User: The target is ribosomal RNA small subunit methyltransferase E from Chitinophagaceae: MQLPFFYINNYSPGQKSMVLDENNSRHIVQVLRMETGERLHLTDGCGHLLTAIVTNPHKKHCEVAIEHSEFIPPAHPQITIAIALLKNASRFEWFLEKATEIGVHAIVPLITDRTEKIRTKTERLQNILVSALLQSRQVWLPQLPEPAKFTDFMNGPEWQTTPQKFIAHCLEHEKASLRQQSINNNTILLIGPEGDFTTNEIGAALENGYKAVTLGETRLRSETAGVVAAVLLCIK
The starting nanobody is: QLQLVESGGGLVQAGGSLRLSCTASGSILSMGWFRQGPGKEREFVAYIFVKTGATYYADSVKGRFTISRDNAKNTLYLQMNSLKSEDTAVYYCAALPSKLYPFLVWGKGTRVTVSS

In silico complex, binder last:
């Protein structure tokens, strides 16, 4: 039997009680009809799993006492998938959902030379990540930064020192199989747009220490490639 | 960039004690210790949040290991008592520097060998 599981974004480690937001309060009190003394789980998406007891079942300001706080550290290695924004928003959103379920640590939307769409609805995408987090009962919300131009990502200091870096592309080239790579440290994998990366983009990645890889023998849509990559990198 | 330097590893007899240190070169939100035994995945040992002082331990080390921090020296400690052969591993310091970059930064590790 699993306790109801909710997301909170304002937990301070060591905190003993909370007032829940209106959305969680309505769900707990009105939908689930929970009463004083009933237990639930909370996560802050930053590694905490809380066991909490309802102390005041207020339908807008539900109060809970935190009975137990567990910290589950992020998985090692931490996997980043940098993937080009897709013209079809629902395919990109599907990828976000599945990558979250699989346990990807960060998803970086890229704006490449062949990327057609550059707008995102940040709040909507974050809600997709939270929903997938709760359904899969995880405690680490993937990072989803603002879209980055490919060149800015390549030059970004936070990514340059990542020990294992890969680029997946379809061009005729000598490529290693990602499946055969030993993934034992923090890893970035680049996935291109519908039209693939350009030769110049691939060249820049190689100059920055990325290794060219294939995900398999058949051609994959970008969002499918992203999920396959997530499985190959995250599941041992 | 944040750098972490571990020290204090070595050879120790079962039942003995050892203290690991990790010095950080910058701002830290939270820090912890992880370990990797031969042929095994890296696993959680202990963690501390700097602002609140909250601590967390893996079940396998509760009561035997104590994590602590010297704020003035920006140094993390792991006091390991009642050591067992199962504690043999490379011990890694890890830290989260800020909420904006929630990627663990890792030290190079220090080896602990517990002989029977």
């Amino acid at each position: 039997m699993q306790l109801p599981f909710f997301y909170i974004n304002n937990y301070s480690p060591g905190q003993k009680s909370m007032v829940l937001d209106e959305n969680n309060s309505r769900h707990i009190v009105q939908v689930l009809r929970m009463e004083t003394g009933e237990r639930l789980h909370l996560t802050d998406g930053c590694g905490h799993l809380l066991t909490a007891i309802v102390t005041n079942p207020h339908k807008k300001h539900c109060e809970v006492a935190i009975e137990h706080s567990e910290f589950i550290p992020p998985a090692h290695p931490q996997i980043t998938i940098a993937i080009a924004l897709l013209k079809n928003a629902s395919r990109f959103e599907w990828f976000l959902e599945k990558a979250t379920e699989i346990g990807v640590h960060a998803i970086v939307p890229l704006i490449t030379d062949r990327t057609e769409k550059i707008r995102t609805k940040t709040e909507r995408l974050q809600n997709i990540l939270v929903s997938a987090l709760l359904q899969s009962r995880q405690v680490w919300l993937p990072q989803l930064p603002e879209p980055a131009k490919f060149t800015d990502f390549m030059n970004g200091p936070e990514w340059q020192t990542t020990p294992q870096k890969f680029i997946a592309h379809c061009l005729e080239h000598e490529k290693a199989s990602l499946r055969q790579q030993s993934i034992n440290n923090n890893t970035i994998l680049l996935i291109g747009p519908e039209g693939d990366f350009t030769t110049n983009e691939i060249g820049a990645a190689l100059e920055n220490g990325y290794k060219a890889v294939t995900l398999g023998e058949t051609r994959l849509r970008s969002e499918t490639a992203g999920v396959v990559a997530a499985v190959l990198l995250c599941i041992k | 960039q944040l750098q972490l330097v571990e020290s204090g590893g070595g050879l120790v007899q079962a039942g003995g004690s050892l203290r690991l240190s990790c010095t950080a070169s910058g701002s830290i939100l939270s820090m912890g210790w992880f370990r990797q035994g031969p042929g095994k995945e890296r696993e959680f040992v202990a963690y501390i949040f700097v602002k609140t002082g909250a601590t967390y331990y893996a079940d396998s080390v509760k009561g035997r290991f104590t994590i602590s921090r010297d704020n003035a020296k920006n140094t993390l400690y792991l006091q390991m008592n009642s050591l067992k052969s199962e504690d043999t591993a490379v011990y890694y310091c890890a830290a989260l520097p800020s909420k904006l970059y929630p990627f663990l930064v890792w030290g190079k590790g220090t080896r602990v060998t517990v002989s029977s």
Where does it sit?

Expert: It covers a site made largely of target loops and strands. Binder Tyr47, Phe49 and Tyr56 gather around target Phe71, while Phe34 and Phe44 meet target Pro73. The binder's CDR3 loop reaches target Pro74, Gln78, His105, Gln143 and the helical residues Glu158 and Trp159. Numbering is sequential along each chain, with no antibody scheme. All structures and binding effects here come from computational prediction, not measurement.

User: What does Tyr56Ala do to the binder?

Expert: It makes a far poorer predicted binder. Tyr56 hydrogen-bonds to target His48 and Ser69 and lies against Glu70 and Phe71. With alanine, the nanobody cannot be placed reliably, suggesting that this side chain is an anchor. The starting design remains the parent.

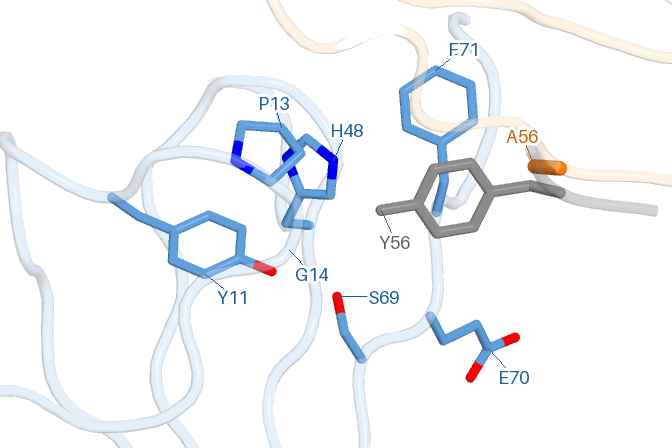
Tyr56Ala is shown near target His48, Ser69 and Phe71, with the old side chain gray, the new one orange and target residues blue. Here and below, any dashes link polar atoms that lie close in one sampled model; the discussion ignores those that don't recur across predictions.

User: What about Leu100Pro+Pro102Met?

Expert: This mutant is a better predicted binder and becomes the parent. Leu100 has no consistent partner, whereas Pro100 grazes target Gln143. Met102 keeps the backbone hydrogen bond to target His105 and forms one to Gln143, which Pro102 only rests against. Replacing proline frees a backbone NH, which may help, but neither mutation can be credited alone.

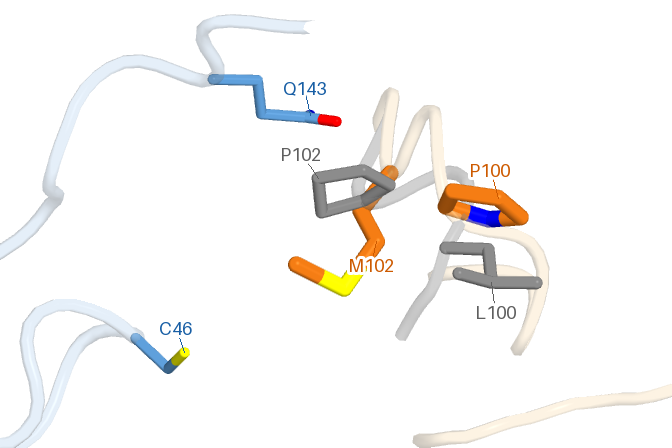
Leu100Pro+Pro102Met is shown with target Cys46 and Gln143.

User: And Thr52Tyr+Tyr101Asn?

Expert: Predicted binding is about unchanged, so the parent stays. Tyr52 trades threonine's hydrogen bond to the target Pro13 backbone for one to Ser12. Asn101 loses tyrosine's contact with target Trp159 but stays against Pro145 and hydrogen-bonds to Glu158. These exchanges may roughly cancel.

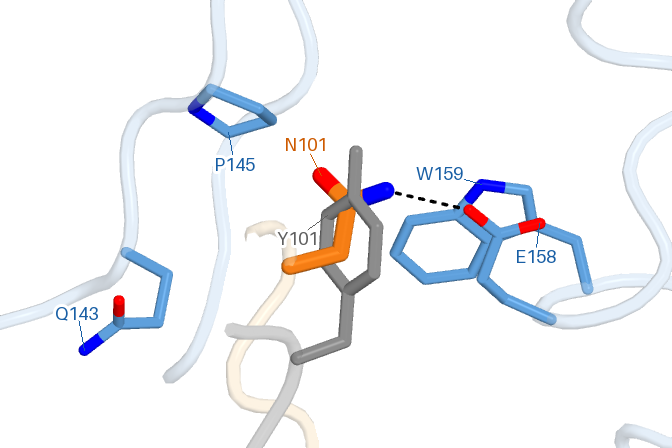
Tyr101Asn is shown beside target Pro145, Glu158 and Trp159.

User: How does Tyr47Val+Phe49Asp fare?

Expert: It is a poorer predicted binder and is dropped. Val47 still reaches target Phe71, but Asp49 retains only Pro13, losing phenylalanine's contacts with target His48 and Phe71. Binder Tyr56 also loses its bond to His48. A short, charged side chain plausibly suits this aromatic patch badly, though Val47 may contribute.

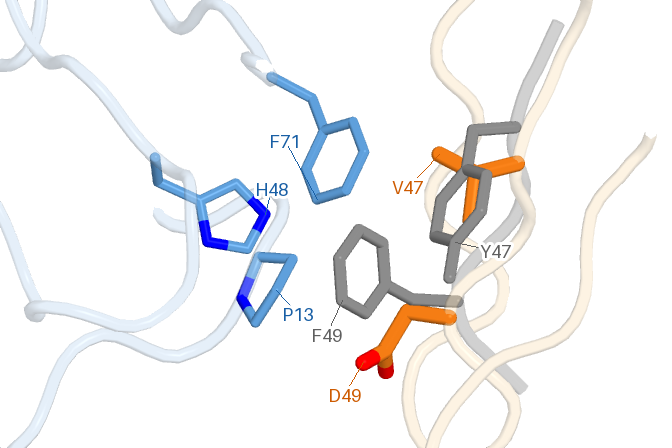
Tyr47Val+Phe49Asp is shown with target Pro13, His48 and Phe71.

User: What happens with Leu104Phe?

Expert: The result is a poorer predicted binder, so leucine stays. Both residues touch target Pro74 and hydrogen-bond through their backbone to Gln78. However, binder Met102 loses its backbone bond to target His105, so the bulkier ring may disturb the neighboring loop.

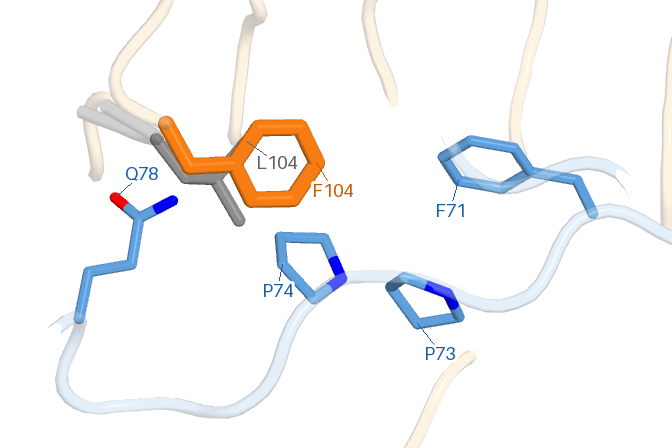
Leu104Phe is shown near target Pro73, Pro74 and Gln78.

User: And Phe103His+Leu104Tyr?

Expert: This pair also gives a poorer predicted binder and is not kept. His103 retains phenylalanine's contacts with target His105 and Trp159 but loses Ala106, while Tyr104 makes the same contacts as leucine. Added polarity at 103, added bulk at 104, or both could be responsible.

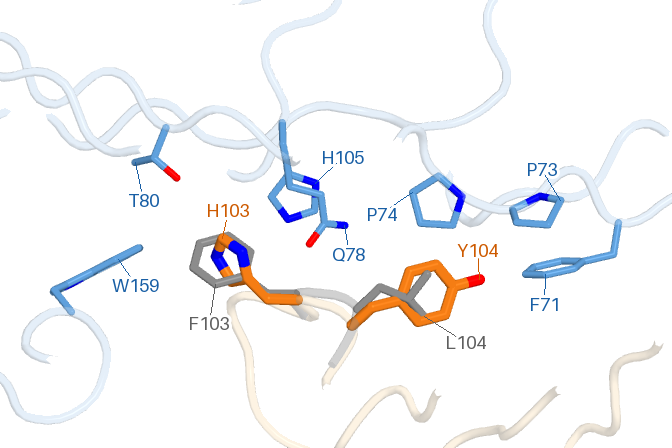
Phe103His+Leu104Tyr is shown among target Pro74, Gln78, His105 and Trp159.

User: What does Tyr56Gln do?

Expert: It yields a comparable predicted binder, and the parent is retained. Glutamine gives up tyrosine's bonds to target His48 and Ser69, but still lies against Glu70 and Phe71 and hydrogen-bonds to the Phe71 backbone. Unlike alanine, it seems long and polar enough to offer another attachment.

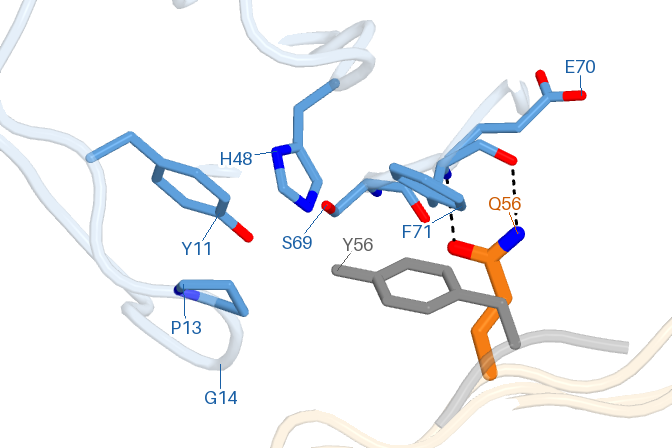
Tyr56Gln is shown with target His48, Ser69, Glu70 and Phe71.

User: How about Phe103Leu?

Expert: A better predicted binder results, and it becomes the parent. Leucine keeps the contacts with target His105 and Ala106, though here it lacks the ring's contact with Trp159. Binder Phe34 and Tyr47 now reach target Pro74, while hydrogen bonds to target Pro13 and Ser69 disappear. A smaller hydrophobic side chain may let the nanobody settle more comfortably.

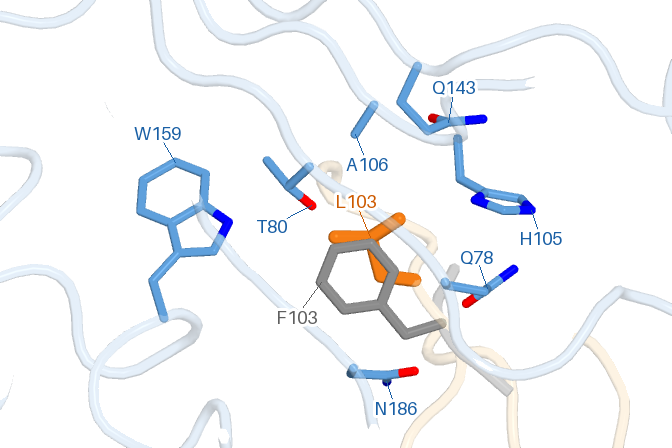
Phe103Leu is shown near target His105, Ala106 and Trp159.

User: What comes of Tyr47Val+Leu104Asn?

Expert: That mutant is a far poorer predicted binder and is discarded. Both parent residues touch target Pro74, and neither replacement does. Val47 keeps target Phe71, while Asn104 rests against target Gln78 without leucine's backbone bonds to Gln78 and Asn186. Other CDR3 contacts fall away too, suggesting a loosened loop.

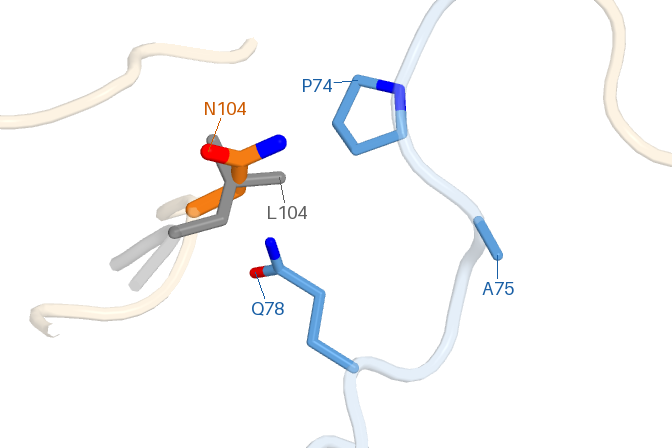
Leu104Asn is shown beside target Pro74, Ala75 and Gln78.

User: And Leu96Met+Met102Arg?

Expert: Together they make a better predicted binder, which is the new parent. Met96 lies against target Trp140, as leucine does. In the outgoing parent, Met102 simply touches target Gln143; Arg102 keeps that contact and adds a backbone hydrogen bond. No salt bridge appears, so the contacts give no reason to credit the charge, and each mutation's share is unknown.

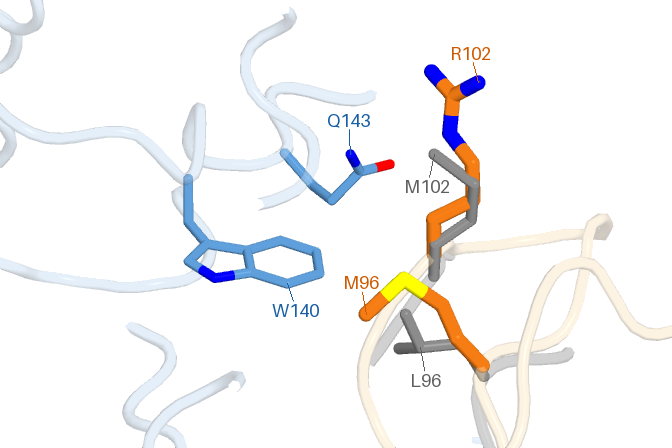
Leu96Met+Met102Arg is shown with target Trp140 and Gln143.

User: What about Tyr56Leu+Leu104Thr?

Expert: It is a far poorer predicted binder, leaving the parent in place. In the parent, Tyr56 bonds to target His48 and touches Phe71, while Leu104 engages target Pro74, Gln78 and Asn186. The mutant has no dependable placement, so its contacts cannot be read. It may weaken separate anchors at once.

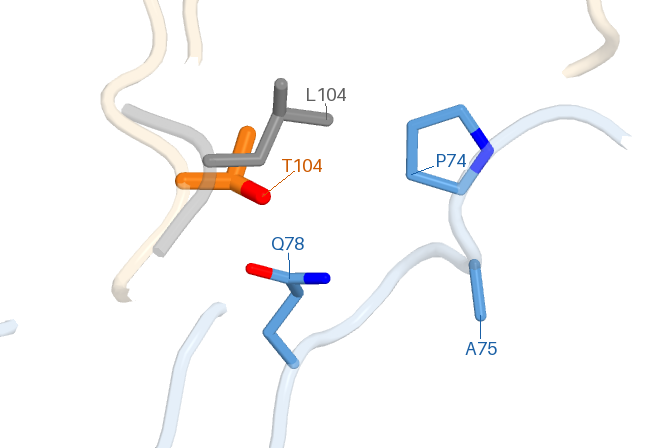
Leu104Thr is shown near target Pro74, Ala75 and Gln78, with the mutant laid onto the parent's pose.

User: What does Tyr47Val+Leu104Asn do in this parent?

Expert: Here it gives a poorer predicted binder and is again dropped. Both positions lose target Pro74, and the nanobody shifts. Asn104 leaves target Gln78 and Asn186 to hydrogen-bond with Gln143, while binder Gln36 and Arg42 bond to target Asn185. The new polar contacts apparently do not replace what is lost.

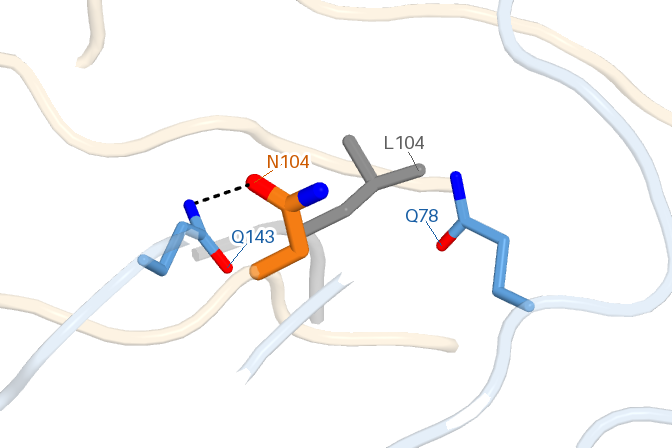
Leu104Asn is shown with target Gln78 and Gln143, with the parent laid onto the mutant's pose.

User: How does Tyr101Arg+Arg102Trp turn out?

Expert: The mutant is a far poorer predicted binder, so neither mutation is kept. Tyr101 rests on target Pro145 and Trp159, whereas Arg101 finds no stable partner. Trp102 exchanges arginine's hold on target Gln143 for contact with Trp159 and a backbone bond to His105. Binder Leu103 also loses target Ala106. A charge facing nonpolar rings or crowding in the loop could explain this.

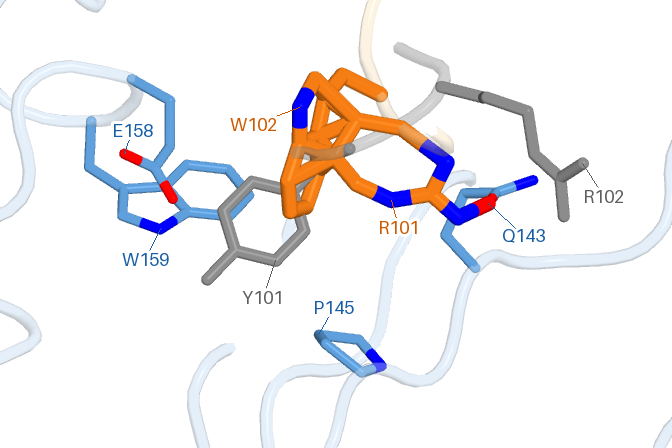
Tyr101Arg+Arg102Trp is shown among target Gln143, Pro145, Glu158 and Trp159.

User: And Tyr56Phe?

Expert: It makes a poorer predicted binder, and tyrosine stays. The ring still meets target Phe71, but without the hydroxyl it cannot hydrogen-bond to His48. Since glutamine is tolerated in an earlier parent, this position seems to need both reach and a polar group.

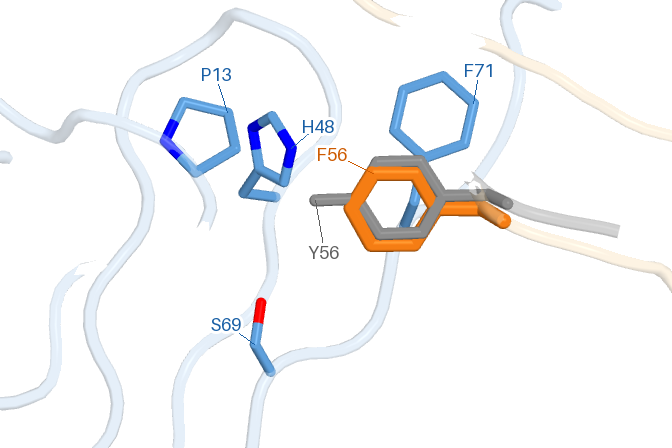
Tyr56Phe is shown near target Pro13, His48, Ser69 and Phe71.

User: Which design is best overall?

Expert: The one carrying Leu96Met+Leu100Pro+Pro102Arg+Phe103Leu, a far better predicted binder than the start, with a confidently modelled interface. Its sequence is: QLQLVESGGGLVQAGGSLRLSCTASGSILSMGWFRQGPGKEREFVAYIFVKTGATYYADSVKGRFTISRDNAKNTLYLQMNSLKSEDTAVYYCAAMPSKPYRLLVWGKGTRVTVSS

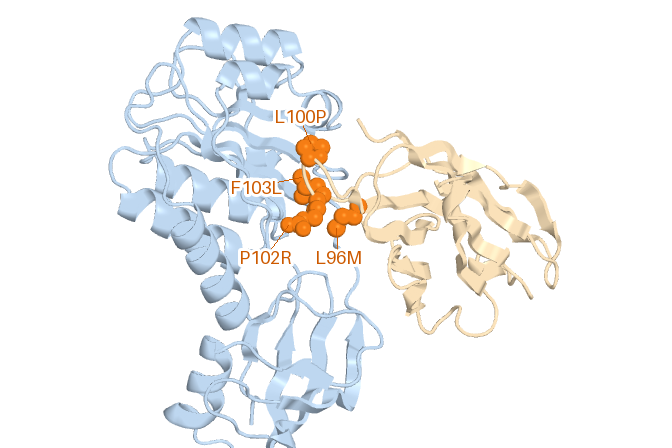
The whole final complex is shown with the target pale blue, the binder pale orange and side chains that differ from the start as orange spheres.

User: What does this target want from a binder?

Expert: The predictions favor aromatic side chains around target Phe71, Pro73 and Pro74, supplied by binder Phe34, Phe44, Tyr47 and Phe49, although none is mutated alone. Binder position 56 does best with a side chain that both reaches Phe71 and forms a hydrogen bond, as tyrosine and glutamine do.

In CDR3, they favor leucine at 103, against target His105 and Ala106, and leucine at 104, against target Pro74 with its backbone bonded to Gln78 and Asn186. Binder Met96, Pro100 and Arg102 meet target Trp140, Glu158 and Gln143 respectively, but their support comes only from paired mutations. Binder Tyr101 covers target Pro145 and Trp159, with asparagine tolerated in one pair.

The predictions argue against alanine or phenylalanine at 56 and phenylalanine at 104. Less directly, they disfavor combinations that shrink 47, put charge at 49 or 101, or make 104 polar, even when new hydrogen bonds appear.